Fitting an antibody to acyl carrier protein

An arginine stands on a helix of acyl carrier protein, a positive charge among acidic neighbours. This protein, from a protostome animal, is our target, and the binder is an antibody Fv. Every structure and outcome here comes from computer prediction, with nothing measured at the bench.

Target: KKFLSHVPLTLDMVNQRVLLVLRLYDKINPDKLTLESHFINDLGLDSLDHVEVIMAIEDEFGFEIPDSDAERLLTPAHIVQYIADKEDLH

Starting binder: VH: QVQLQQSGPELVKPGASVKMSCKASGYDFTLYFIGWVKQRTGQGLEWIGEIDPLNGDTYYNEKFKDKATLTADKSSNTAYMQLSSLTSEDSAVYFCARIVMVYGDSFAYWGQGTTVTVSS VL: DIELTQSPASLSASVGETVTITCRASGNIDNRLAWYQQKQGKSPQLLVYKASNLADGVPSRFSGSGSGTQYSLKINSLQPEDFGSYYCQHSSSSSSYTFGGGTKLEIK

Co-folded model of the target and the binder:
Amino acid sequence: KKFLSHVPLTLDMVNQRVLLVLRLYDKINPDKLTLESHFINDLGLDSLDHVEVIMAIEDEFGFEIPDSDAERLLTPAHIVQYIADKEDLH
Amino acid sequence: QVQLQQSGPELVKPGASVKMSCKASGYDFTLYFIGWVKQRTGQGLEWIGEIDPLNGDTYYNEKFKDKATLTADKSSNTAYMQLSSLTSEDSAVYFCARIVMVYGDSFAYWGQGTTVTVSS
Amino acid sequence: DIELTQSPASLSASVGETVTITCRASGNIDNRLAWYQQKQGKSPQLLVYKASNLADGVPSRFSGSGSGTQYSLKINSLQPEDFGSYYCQHSSSSSSYTFGGGTKLEIK
Repeated sequence: KKFLSHVPLTLDMVNQRVLLVLRLYDKINPDKLTLESHFINDLGLDSLDHVEVIMAIEDEFGFEIPDSDAERLLTPAHIVQYIADKEDLH
Repeated sequence: QVQLQQSGPELVKPGASVKMSCKASGYDFTLYFIGWVKQRTGQGLEWIGEIDPLNGDTYYNEKFKDKATLTADKSSNTAYMQLSSLTSEDSAVYFCARIVMVYGDSFAYWGQGTTVTVSS
Repeated sequence: DIELTQSPASLSASVGETVTITCRASGNIDNRLAWYQQKQGKSPQLLVYKASNLADGVPSRFSGSGSGTQYSLKINSLQPEDFGSYYCQHSSSSSSYTFGGGTKLEIK
């Protein structure tokens, strides 16, 4: 085999990486951050902030999220769901 | 395997309410929206609304906003739809379906349907 | 709100023929269009998502195409199990869902 196998991506790893990216975003209060936290209603982000969060997620996971899909990703759990489907379905 | 098991058929009187269930298995119930779709006999498909089971947020077709109430119970992995003030117009098959956001919010997994018959 | 107009409303074709069903949107839907098959007495089943992506387990004789406001579902070499109703569907990012009126495919 010409290349080493990669460690399989698990749902638990996706959860941890998503929360890490979000915890490092300077406008998110880490004390309020959970998988259920709504970016707008609970964390106080505006639409530009939401775009920046999505871009940080794209950078972490190495794929693009179309704007029309991104508009539905309003909690960390939604982002986890999207990534899990992308990796499992492709 | 992803499965959505819906409750059995309902025969109800005009003016009453009915509550039907959609029990999910084979995946994490809280991670996916559940949508509801109406189909009258010999008719097409009509979107009723959807629910985020994680936090209970609901979104309705304006046509059904005063007719349907969507809820979810995380402990039983079950989504519910209640229809109120039933008329003959409400006689239909009602489907629940899991929405897949990466598929552009398409309905990839469907329940078998619950038939509601409103008799006079 | 986006409206979807399917044509034809009904269609008869023979086994082995190729058929095309169309779905026209009242405005640009940017390929956010799905196609479903519904056999009589059964739940709908997803065939195509995002205009041209074939769902898992769907035979390759099905294909979706289109852009902007015009979309098509093509079924090559019809099989007896392909009869039933077909629906297009669009969903906007604002939780607004629209189905086309449907196309009933009968095989002679």

Binder residues carry a VH or VL label and are numbered sequentially along each chain; unlabelled residues are the target's. At the start, VH E50, VH D105 and VL Y97 surround that arginine, R72, while CDR-H1 and CDR-H3 rest on the helix bearing H78, Q81 and D85.

Problem: Is binding predicted to improve with VH Y to F at position 32 and V to F at 102?

Solution: Yes, greatly. In CDR-H1, VH F32 gives up tyrosine's hydrogen bond to D85 but adds contact with A84. In CDR-H3, VH F102 meets Y82, D85 and K86, as valine did. VH V2, VH Y27 and the VH D28 backbone now catch H90, a new anchor that may explain the gain. Both swaps enter the running best.

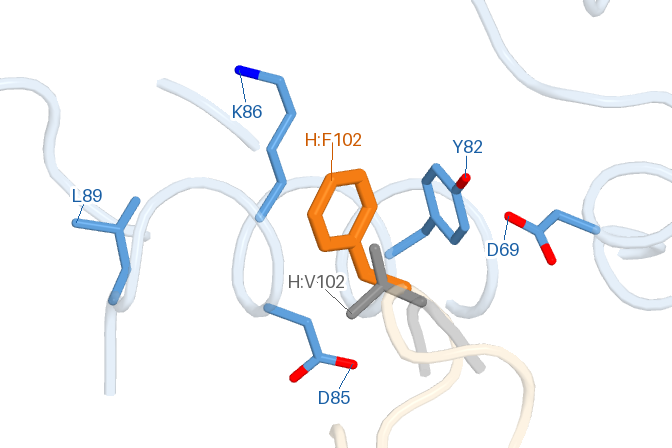
VH V to F at 102 beside Y82, D85 and K86, with the old side chain gray, the new one orange and target residues blue. Throughout, dashed lines are the polar contacts of just the one model drawn; the text counts only contacts that most of the models share.

Problem: Are VH L to T at 31, VH L to I at 54 and VL S to Q at 93 likely to harm binding?

Solution: No, they are predicted to help. The smaller VH T31 keeps L11 and Q81 but leaves A77 and V80. VH I54, in CDR-H2, extends from E36 to L35 and A77, nonpolar partners that suit it. VL Q93 reaches E71, where serine had no steady hold. Credit cannot be divided, and all three stay.

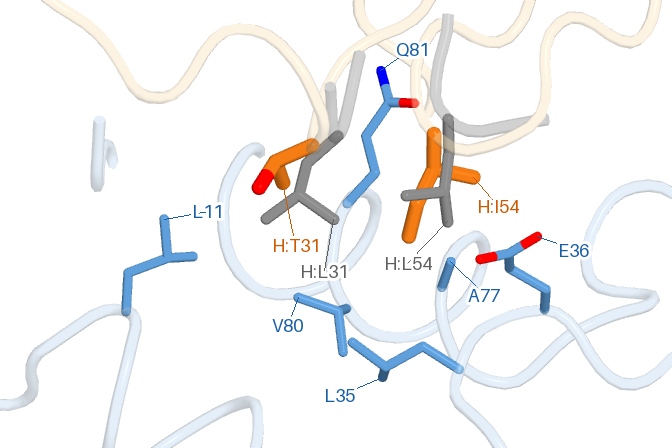
VH L to T at 31 and L to I at 54, with L11, L35, E36, A77 and Q81.

Problem: Do VH Y to S at 27 and VL K to R at 50 push predicted affinity up or down?

Solution: Far down. VL R50 preserves the salt bridge to D69, but VH S27 loses the ring that lay against H90. The binder shifts, and VH V2 and VH D28 release H90 too, so the missing ring is the likelier culprit.

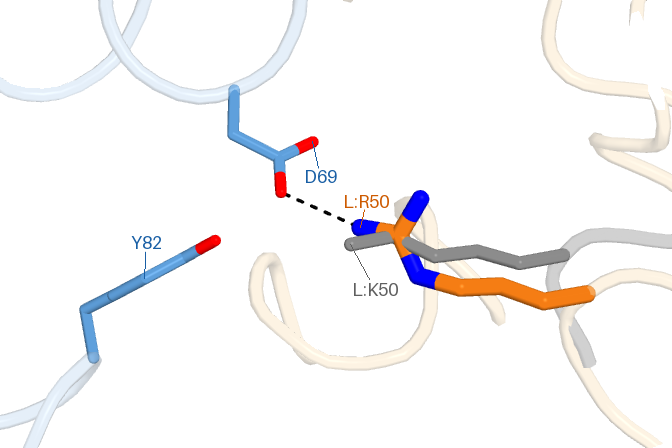
VL K to R at 50, with D69 and Y82.

Problem: Would a mutant with VH F to S at 33 and I to L at 99 be expected to outcompete the running best?

Solution: No, it would plausibly lose badly. In the running best, both positions hydrogen-bond to Q81 through their backbones, and VH F33 leans on H78. Serine cannot replace that ring, and leucine may reshape the base of CDR-H3, but the mutant has no reliable placement to check.

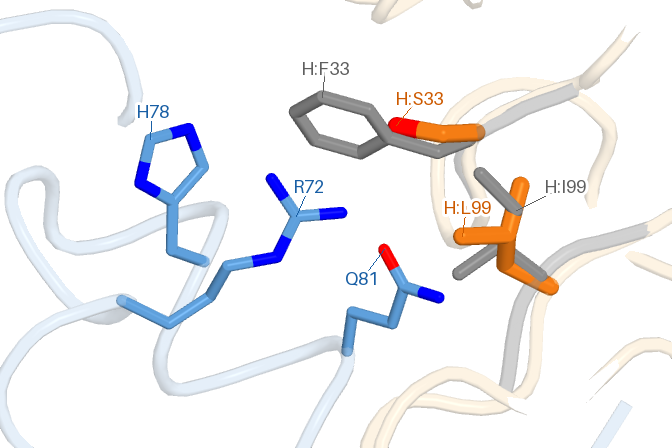
VH F to S at 33 and I to L at 99, overlaid on the earlier pose near R72, H78 and Q81.

Problem: What would you anticipate from VH F to R at 32 with VL K to E at 50?

Solution: A steep predicted decline. VH R32 gains a salt bridge to D85 and a hydrogen bond to the L89 backbone, but loses A84 and H90, and nearby H90 contacts go too. VL E50 replaces attraction to D69 with like charges side by side. Either could hurt.

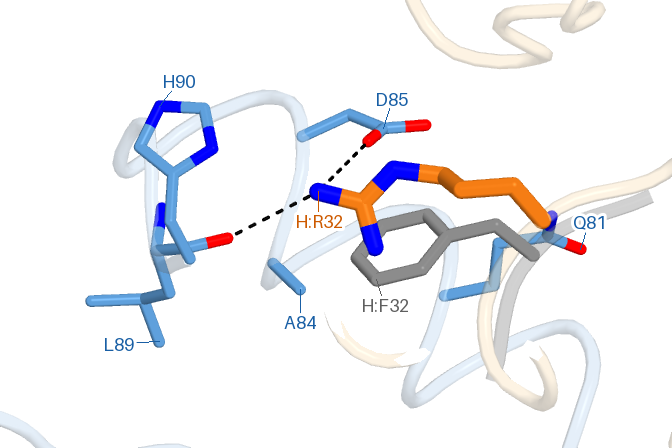
VH F to R at 32, with Q81, A84, D85, L89 and H90.

Problem: Would VH I to F at 54 and D to Y at 105 make modelled binding worse or better?

Solution: Worse. VH F54 touches the same residues as isoleucine. VH Y105 lies against D69 and R72 and hydrogen-bonds to the D69 backbone, but sacrifices the salt bridge to R72. That lost charge pair, along with lost H78 contacts, may outweigh the added surface.

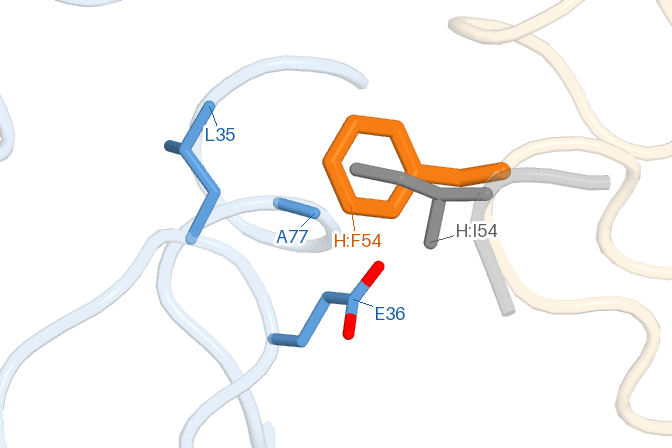
VH I to F at 54, with L35, E36 and A77.

Problem: Is binding predicted to improve with VH F to Y at 32 and V to Q at 100?

Solution: No, it gets far worse. VH Y32 hydrogen-bonds to the L89 backbone and VH Q100 to D85, yet position 32 leaves A84 and H90, and VH R98 loses its bond to H90. The new polar contacts seem a poor trade for a close nonpolar fit.

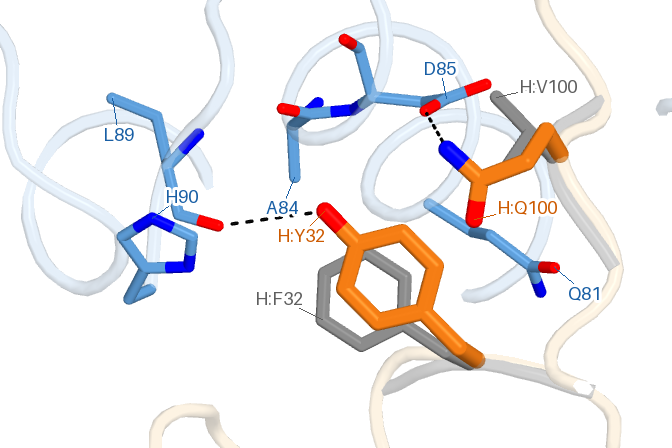
VH F to Y at 32 and V to Q at 100, with A84, D85, L89 and H90.

Problem: Are VH F to K at 102 and VL Q to V at 93 likely to harm binding?

Solution: Yes, the predicted harm is large. No dependable complex emerges, so the cause is uncertain. Lysine would put a positive charge beside K86, where the ring lay, and valine shortens the side chain meeting E71.

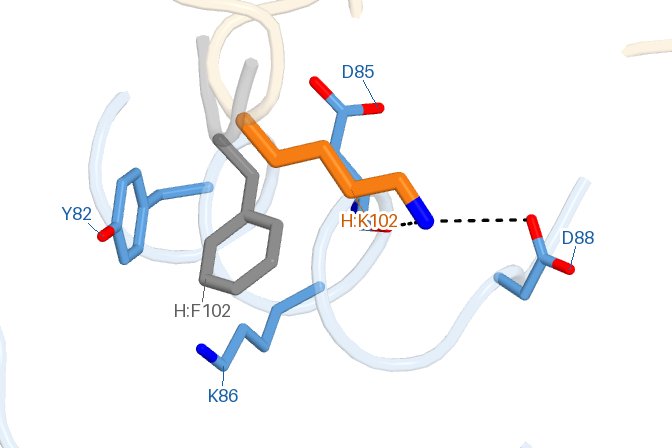
VH F to K at 102, with Y82, D85, K86 and D88.

Problem: Do VH D to T at 28 and F to M at 107 push predicted affinity up or down?

Solution: Up. VH T28 keeps aspartate's contact with L11 and its backbone bond to H90, and adds another hydrogen bond to the H90 backbone. A small, neutral hydroxyl side chain plausibly suits both neighbours. VH 107 has no steady target contact before or after, though it could act indirectly. Both swaps join the running best.

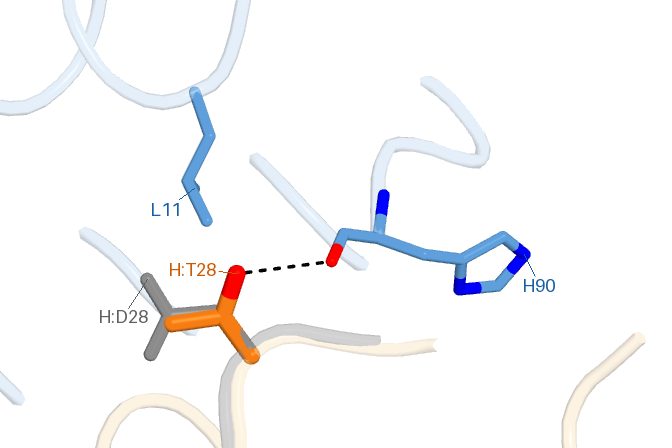
VH D to T at 28, with L11 and H90.

Problem: Would a mutant with VH V to N at 100, VL K to I at 50 and VL Q to Y at 93 be expected to outcompete the running best?

Solution: No, it would plausibly fall far behind. The swaps put a polar group where valine met D85, remove a salt bridge to D69, and bring bulk to E71 and R72. The model cannot place this mutant with confidence, leaving the blame unassigned.

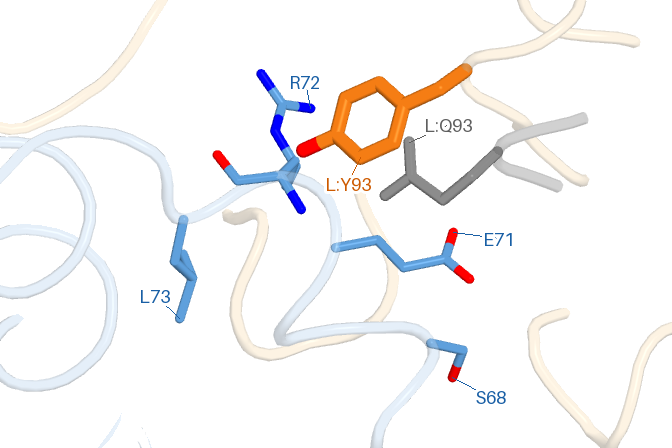
VL Q to Y at 93, overlaid on the earlier pose near S68, E71, R72 and L73.

Problem: What would you anticipate from VH R to K at 98, VH I to L at 99 and VL Y to H at 97?

Solution: A large predicted decline. VH K98 loses arginine's hydrogen bond to H90 and only grazes D85. The shorter VL H97 drops tyrosine's bond to R72, though VL S95 picks one up. VH L99 keeps its backbone bond to Q81. Even similar side chains may lack the necessary reach.

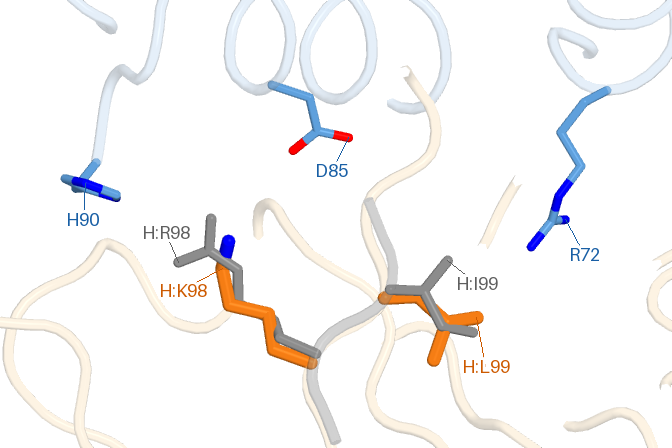
VH R to K at 98 and I to L at 99, with R72, D85 and H90.

Problem: Would VH Y to G at 27 and T to K at 31 make modelled binding worse or better?

Solution: Much worse. VH K31 abandons L11 and Q81 for a salt bridge to E36. VH G27 has no side chain to offer H90, and VH V2 and VH T28 let go as well. This echoes the serine mutant, again suggesting that the ring matters.

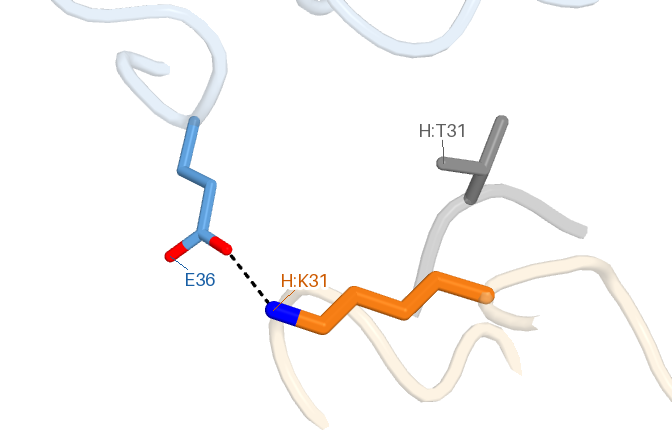
VH T to K at 31 near E36, with the old binder overlaid on the new pose.

Problem: Is binding predicted to improve with VH F to S at 102 and VL K to T at 50?

Solution: No, it is about the same. VH S102 still touches Y82, D85 and K86, and hydrogen-bonds to the K86 backbone. VL T50 loses the salt bridge to D69, while VH R98 gains one to D85. Neither ring nor lysine looks essential, though the changes may offset each other. The running best stands.

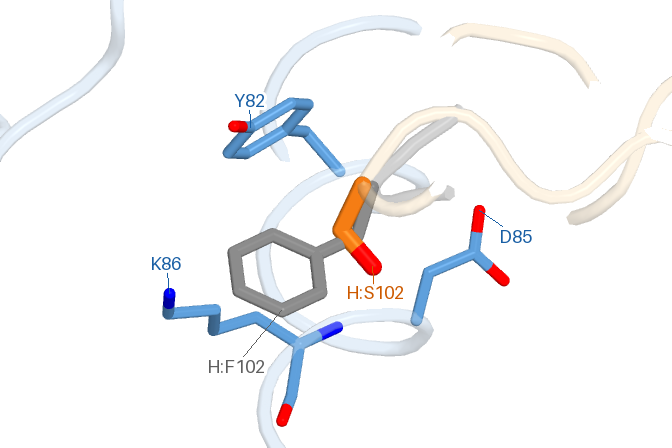
VH F to S at 102, with Y82, D85 and K86.

Problem: Are VH F to D at 102 and VL Q to V at 93 likely to harm binding?

Solution: No, they are predicted to be neutral and are not kept. VH D102 trades Y82 contact for a salt bridge to K86, while coming near the like-charged D69. VL V93 keeps E71 but loses R72. The earlier mutant with VH K102 had this same valine, so the difference lies at 102, probably in its charge.

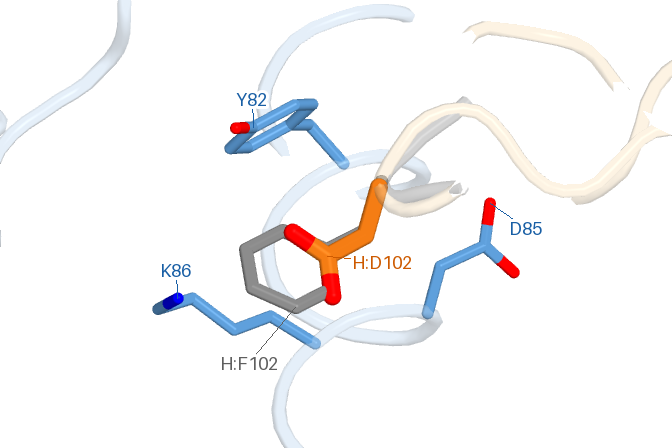
VH F to D at 102, with Y82, D85 and K86.

Problem: Do VH V to Q at 100 and F to V at 102 push predicted affinity up or down?

Solution: Sharply down. VH V102 retains the ring's contacts and VH Q100 hydrogen-bonds to D85, but VH V2 and VH T28 lose H90. Since 102 can accept smaller residues, suspicion falls on glutamine, which also featured in an earlier large decline.

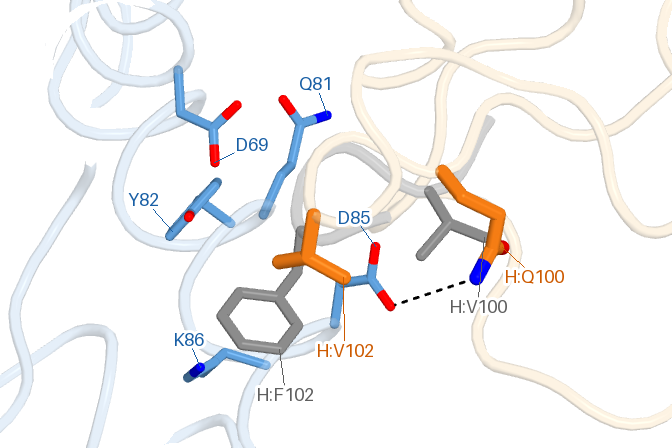
VH V to Q at 100 and F to V at 102, with Q81, Y82, D85 and K86.

Problem: Would a mutant with VH I to D at 54 and F to I at 102 be expected to outcompete the running best?

Solution: No, it would plausibly lose by a wide margin, and no trustworthy arrangement emerges. Aspartate would bring charge to nonpolar L35 and A77, beside acidic E36. That seems more damaging than isoleucine against Y82, D85 and K86, but the swaps are not tested apart.

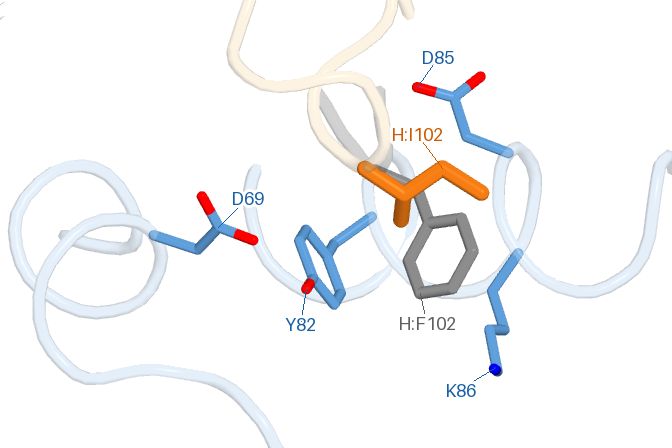
VH F to I at 102, with Y82, D85 and K86.

The overall best carries VH T28, T31, F32, I54, F102 and M107, plus VL Q93. Its interface is confidently modelled, and it is predicted to bind far better than the start.

Final binder: VH: QVQLQQSGPELVKPGASVKMSCKASGYTFTTFFIGWVKQRTGQGLEWIGEIDPINGDTYYNEKFKDKATLTADKSSNTAYMQLSSLTSEDSAVYFCARIVMFYGDSMAYWGQGTTVTVSS VL: DIELTQSPASLSASVGETVTITCRASGNIDNRLAWYQQKQGKSPQLLVYKASNLADGVPSRFSGSGSGTQYSLKINSLQPEDFGSYYCQHSSQSSSYTFGGGTKLEIK

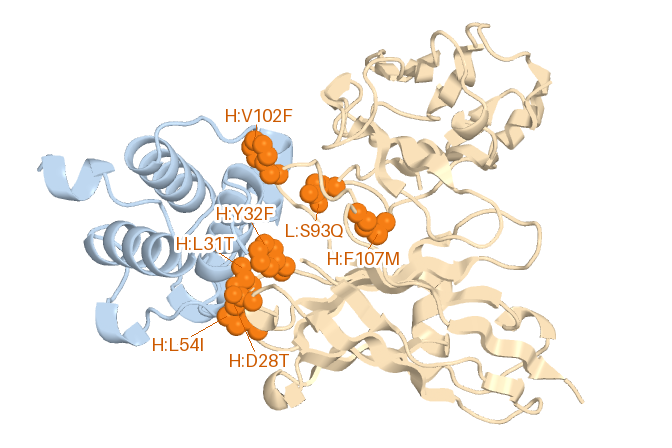
The final complex, with the target pale blue, the binder pale orange and side chains that differ from the start as orange spheres.

What does this target want? Allowing that swaps always come in groups, the predictions favor a grip on H90, built from an aromatic ring at VH 27, threonine at VH 28, phenylalanine at VH 32 and arginine at VH 98. Along the helix from H78 to D85, they favor threonine at VH 31, a ring at VH 33 and branched nonpolar residues at VH 99 (isoleucine) and VH 100 (valine). Isoleucine at VH 54 suits L35 and A77. R72 is best met by acids at VH 50 and VH 105 and tyrosine at VL 97.

VH 102, VL 50 and VL 93 look more forgiving. The predictions argue against like charges beside K86, D69 or E36, against polar residues at VH 100, and against gaining a hydrogen bond or salt bridge at the price of H90.